Swaps in a nanobody against a Flavobacteriales GTP-binding protein

The starting design is a nanobody (VHH) modelled against a largely helical surface of a GTP-binding protein from Flavobacteriales.

The target sequence, which may be one domain of the protein: MENHTLTHEFPEYEVKIRNLKAADESFKKLYVNYEEVNALIAHYEDGGENHTTDEHLTDLRRKRVHLKDDIYAFLNQH

The starting design: QVQLVETGGGLVQPGGSLRLSCTASGFTFRSAPEYWVRQAPGKGLEWLSGIFASGDLKSYARSVKGRFTISRDNAKNTLYLQMNSLQPDDTAVYFCVKFGFPEGTPRLIAYWGQGTQVTVSS

Folding the sequences together gives this model.
Amino acid sequence: MENHTLTHEFPEYEVKIRNLKAADESFKKLYVNYEEVNALIAHYEDGGENHTTDEHLTDLRRKRVHLKDDIYAFLNQH
Amino acid sequence: QVQLVETGGGLVQPGGSLRLSCTASGFTFRSAPEYWVRQAPGKGLEWLSGIFASGDLKSYARSVKGRFTISRDNAKNTLYLQMNSLQPDDTAVYFCVKFGFPEGTPRLIAYWGQGTQVTVSS
């Protein structure tokens, strides 16, 4: 099972992520969206109680990639 | 205790519109994604649309994109689905689903409303 936590994805930014999450509302929104999408993917991949469609999972995986890219861009600009 | 109550279903002619509402109460934990799904007679569940806690991130299944719009009023704890250009194959029971992290659990839990019937027929 792959680890998609932000500290695993961006270990060099651990302190910056913590600080921006607390201080910057735009970054906090990106962080929360990423965590929610990640939690939903994990829920369905681990045989969660509710079945979903391949279309929904594909959308979630695509969103995870886009959110990760947005977070990386934010971290490099601030 | 968590409650989700859907309203706004009913009988409508083809080409018509309906707005579904889902009012949430009893949530004592942080905001979480909310979805609309439906189940047509004799069919499985079909995911339709989702909105995330930020309100800015939304998604739609291809079958409803351009016809249905998801929105949320946080002051009223109410999720909406505006359905336009309805056709007979949109006939189904429509459910709202809200995800959350109950106190003391790291696991995401889904909460379902009772469903509201939408019938599109001439």

Numbering is sequential along each chain and follows no antibody scheme. All structures and effects on binding here are computed predictions, not measurements.

Target L40 sits at the center of the site, surrounded by binder P33, Y35, F52, F99 and L108. In CDR2, F52 also lies against target E36, V37, L60 and K63, while the A53 backbone, S54 and S59 hydrogen bond to target E36, N33 and D59, respectively. From the framework, W47 rests on target H56, and the R62 backbone and W112 hydrogen bond to target E55 and N50. Each trial makes one swap in the running best, initially this design.

Trial 1 is S59->K, at the CDR2 serine that hydrogen bonds to target D59. Against the running best, its predicted binding is judged far worse. The variant has no reliable pose, so its contacts cannot be read. Lysine might seem a natural partner for aspartate, but it may be too long here, or repelled by nearby target K63.

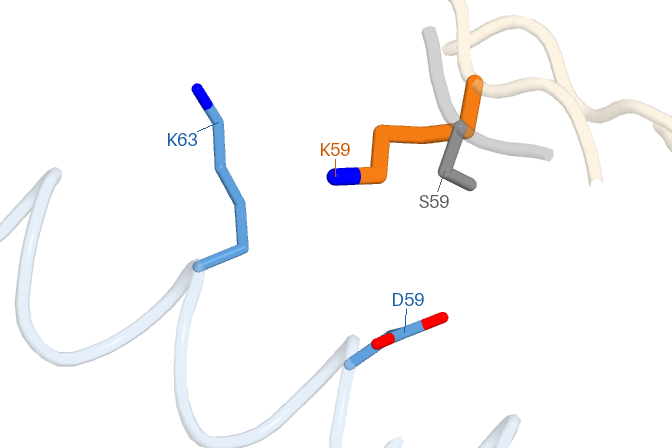
S59->K near target D59 and K63, with the old side chain gray, the new one orange and target residues blue. Only one of the repeated predictions is pictured each time, with dashes for its possible hydrogen bonds; a bond that most other predictions lack is treated as absent in the text.

Trial 2 is Y35->M in CDR1, where the tyrosine lies against target L40 and H56 and hydrogen bonds to the histidine. With this swap, modelled binding appears enhanced, and M35 is carried forward. Methionine keeps target L40 and gives up H56, while the binder's K58 backbone gains a hydrogen bond to target K63. A slimmer, flexible hydrophobic side chain may let the surfaces settle together well enough to outweigh the lost bond.

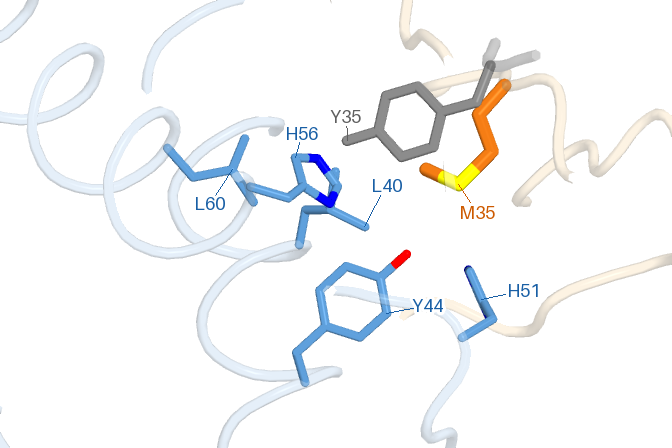
Y35->M with target L40, Y44, H51, H56 and L60.

Trial 3 is S31->G, at a CDR1 serine that only grazes target E36. The variant is predicted to match the running best and is not kept. Glycine is just as marginal a contact, suggesting that the hydroxyl contributes little.

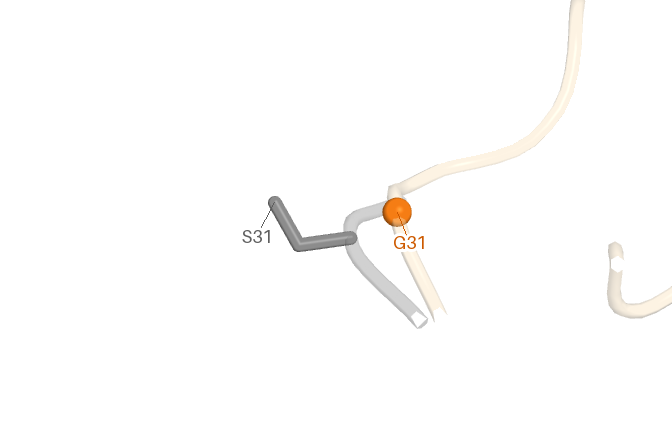
S31->G, with no target residue near enough to draw.

Trial 4 is A53->R in CDR2, where the alanine backbone hydrogen bonds to target E36. Its computed binding is judged equivalent to the running best, so alanine stays. The backbone bond persists and binder L108 gains contact with target H43, but arginine forms no salt bridge with E36. Its charge apparently goes unused.

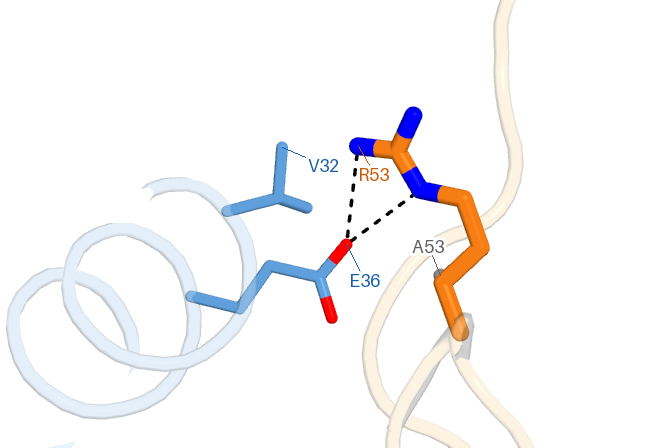
A53->R beside target V32 and E36.

Trial 5 is F52->N, replacing a CDR2 ring that now rests on target E36, V37 and L40. Predicted binding appears unaffected, and phenylalanine stays. Asparagine trades that packing for a hydrogen bond to target N33, while binder S54 loses its own bond there. Binder L57 shifts from target K63 to L67, and the K58 backbone bond to target K63 goes. The loop may have found a comparable arrangement, though the contacts do not explain why the losses cost so little.

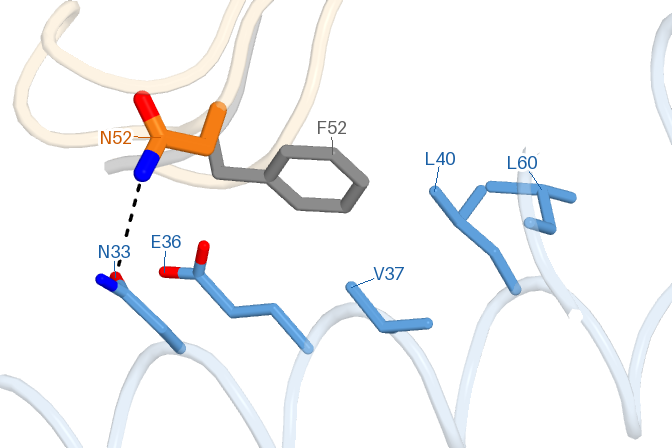
F52->N among target N33, E36, V37, L40 and L60.

Trial 6 is F99->S in CDR3, where the ring lies against target L40 and H43. In the prediction it comes out level with the running best and is set aside. Serine only brushes target L40, while binder L108 picks up target H43, possibly making up for the missing ring.

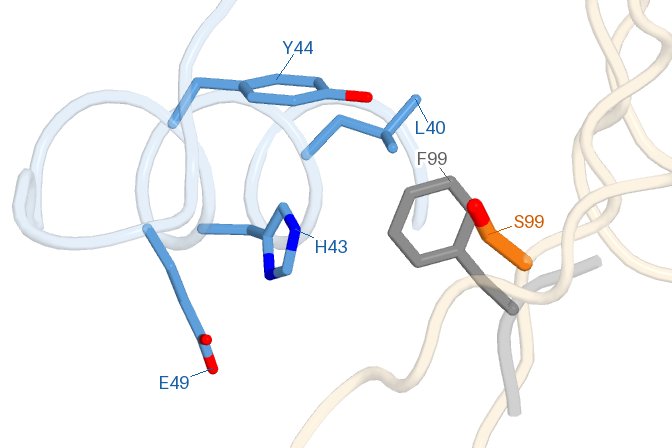
F99->S with target L40, H43, Y44 and E49.

Trial 7 is F99->P, replacing the same ring on target L40 and H43. Compared with the running best, its predicted binding is judged worse, and F99 stays. Proline still meets target L40, but binder L108 leaves L40 and gains target H43. New contacts from binder W47 to target D59 and binder S59 to target K63 do not compensate. Since serine is tolerated, the likely problem is proline's constraint on the backbone more than the loss of the aromatic ring.

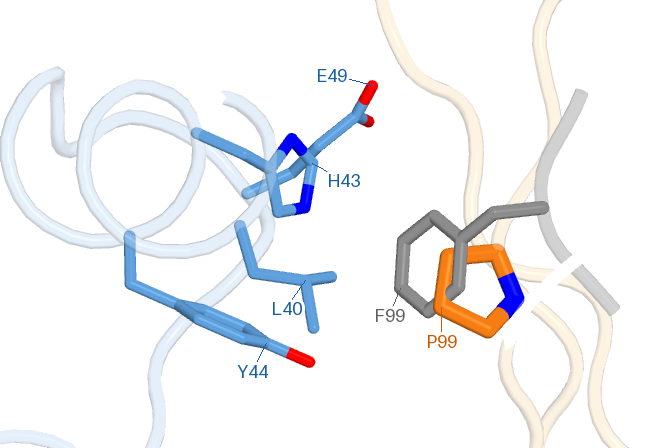
F99->P with target L40, H43, Y44 and E49.

Trial 8 is S31->A, again at the serine that skims target E36. With alanine present, modelled binding appears unchanged, and the swap is dropped. The contact remains faint, which, as with glycine, suggests a peripheral position.

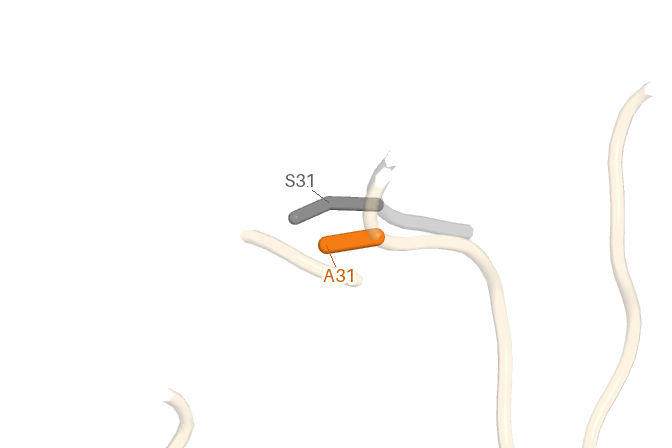
S31->A, with no target residue within drawing range.

Trial 9 is P106->S, at a CDR3 proline in marginal contact with target A39. The variant is expected to match the running best and is not kept. Serine scarcely reaches A39 either, and the interface seems not to depend on proline's rigidity here.

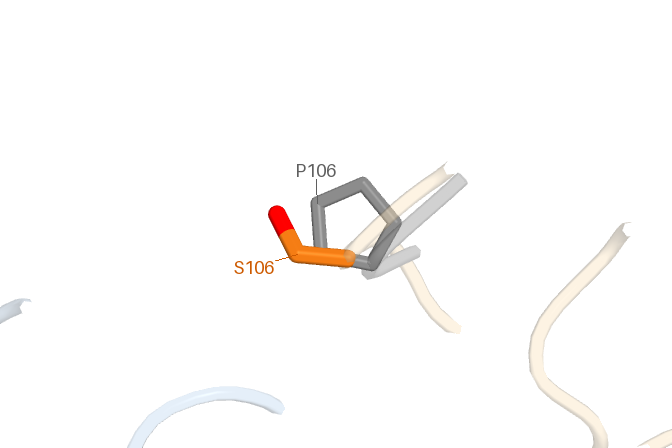
P106->S, with no target residue close enough to show.

Trial 10 is A110->P in CDR3, where alanine just reaches target E49. Its computed binding is judged equivalent, leaving the running best as it is. Proline settles against target H43 and binder F101 meets target E35, but the binder's R62 backbone loses its bond to target E55. The gains and the loss may cancel.

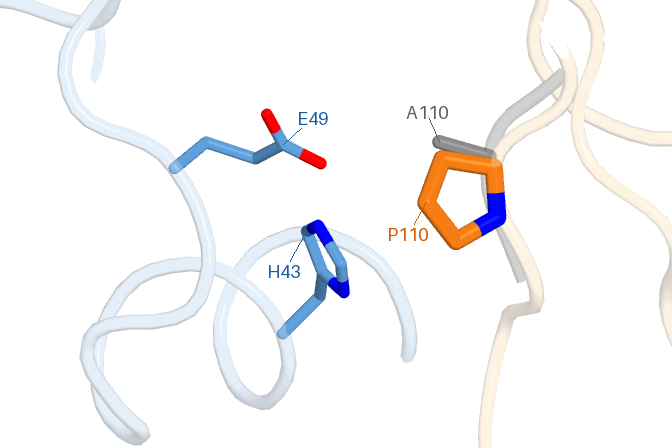
A110->P near target H43 and E49.

Trial 11 is K58->I, at the CDR2 lysine whose backbone hydrogen bonds to target K63. Predicted binding appears unaffected, so lysine remains. Isoleucine loses the bond and only grazes K63, suggesting that this bond is worth little by itself.

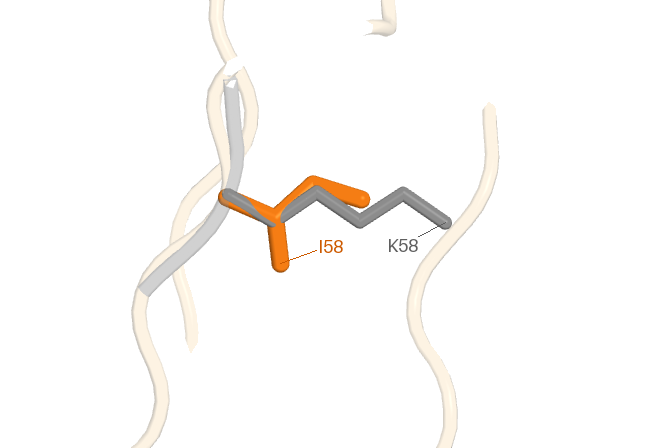
K58->I, with no target residue near enough to draw.

Trial 12 is A110->R, at the alanine on the fringe of target E49. The prediction puts it level with the running best, and it is set aside. Arginine does form a salt bridge with E49. At the rim of an interface, competition from water and the cost of ordering a long side chain could offset such a pairing.

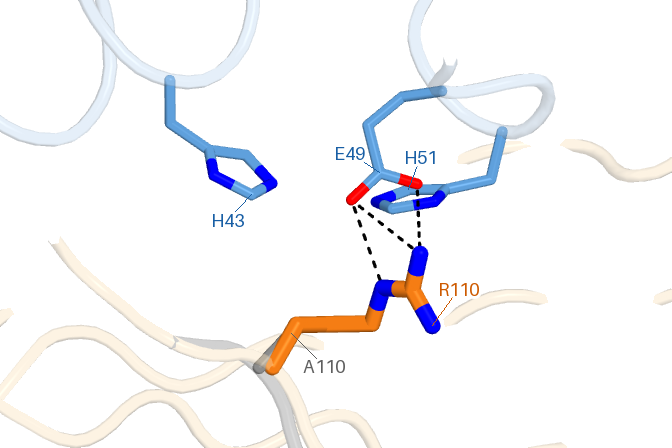
A110->R near target H43, E49 and H51.

Trial 13 is P106->L, at the proline that brushes target A39. Against the running best, its modelled binding is judged equivalent, and proline stays. Leucine makes only glancing contact with target E35 and A39, so its added hydrophobic surface probably remains unburied.

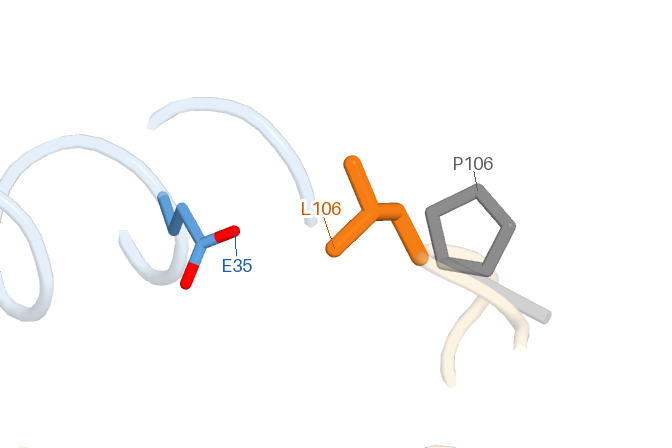
P106->L beside target E35.

Trial 14 is S59->N, at a serine that in the running best only lightly touches target H56, D59 and K63. With this swap, computed binding appears unchanged, and serine stays. Asparagine hydrogen bonds to target D59 and leans on K63, while the binder's R62 backbone bond to target E55 is lost, perhaps an even trade. A modest neutral side chain seems to fit where lysine, tried in the starting design, does not.

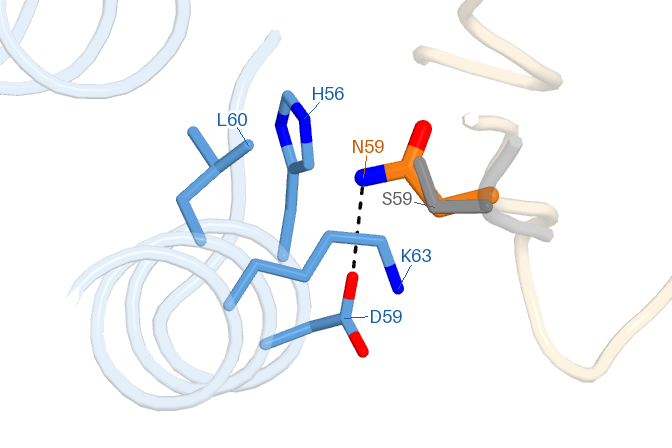
S59->N with target H56, D59, L60 and K63.

Trial 15 is A53->S, at the alanine that holds target E36 through its backbone. The variant is predicted to outperform the running best, and S53 is carried forward with M35. Serine keeps the backbone bond and adds a side-chain hydrogen bond to the same glutamate. Its short hydroxyl is probably well placed for E36 in a way that the long arginine is not.

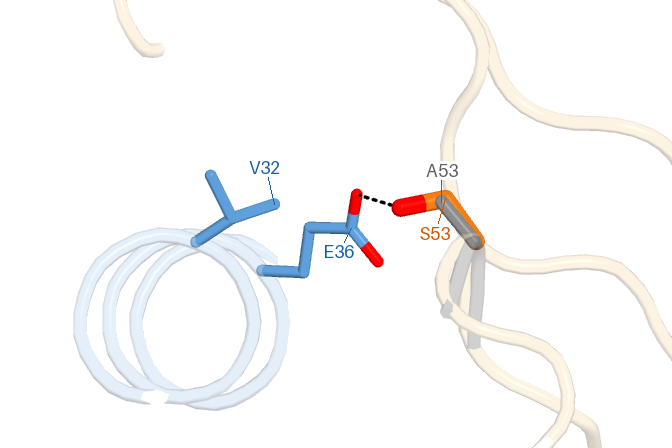
A53->S beside target V32 and E36.

Trial 16 is S54->T in CDR2, where serine rests on target K29 and hydrogen bonds to target N33. Its predicted binding is judged better, and T54 joins the running best. Threonine keeps both contacts and also nestles against target V32 and N33. Binder D56 exchanges a salt bridge with target K29 for a hydrogen bond to N33, and binder S59 bonds to target D59 again. The extra methyl group likely fills space along the helix while preserving the hydroxyl's role.

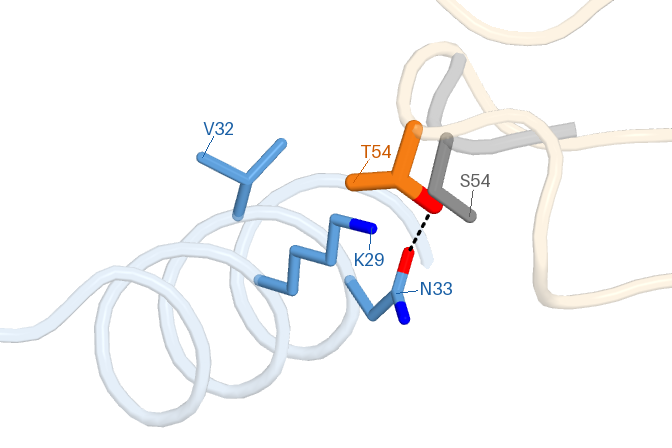
S54->T with target K29, V32 and N33.

Trial 17 is T28->K, at a CDR1 threonine with no lasting target contact. Modelled binding appears unaffected, and threonine stays. Lysine finds no stable partner either, presumably because the position lies outside the interface.

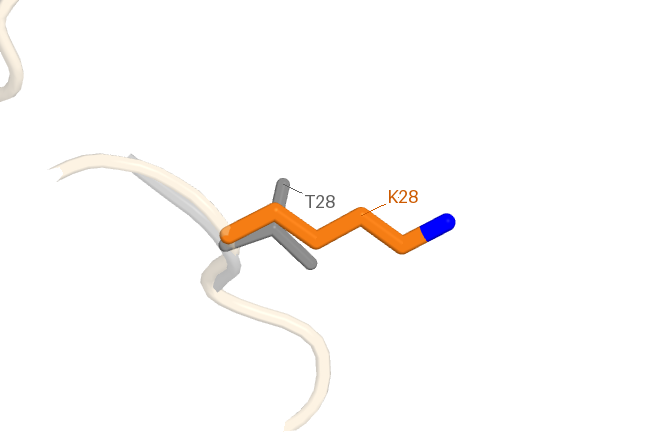
T28->K, with no target residue close enough to show.

The overall best is Y35->M + A53->S + S54->T. It has a confidently modelled interface and is predicted to bind far better than the starting design.

Its sequence: QVQLVETGGGLVQPGGSLRLSCTASGFTFRSAPEMWVRQAPGKGLEWLSGIFSTGDLKSYARSVKGRFTISRDNAKNTLYLQMNSLQPDDTAVYFCVKFGFPEGTPRLIAYWGQGTQVTVSS

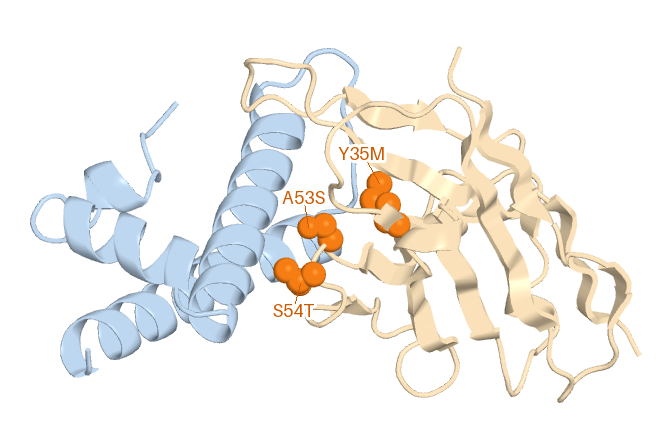
The whole final complex, with the target pale blue, the binder pale orange and the side chains changed from the start as orange spheres.

For this target, the predictions favor hydrophobic cover over L40 and its neighbors, supplied by binder P33, F52, F99, F101 and L108, although the ring at either 52 or 99 can give way to a smaller polar residue with little change. At binder position 35 they prefer flexible methionine to tyrosine. In CDR2 they favor short hydroxyl side chains: serine at 53 to hydrogen bond with target E36, and threonine at 54 to bond with target N33 while fitting against K29 and V32. Binder D56 and L57 support the contact with target N33, and binder W47, S59 and R62 hold target H56, D59 and E55, respectively, with position 59 suited to a small, neutral, polar residue.

The predictions argue against lysine at binder position 59 and proline at 99. They show no clear gain from the swaps tried at 28, 31, 58, 106 and 110, even when one adds a salt bridge, and instead favor modest adjustments of fit where the binder already lies close to the target.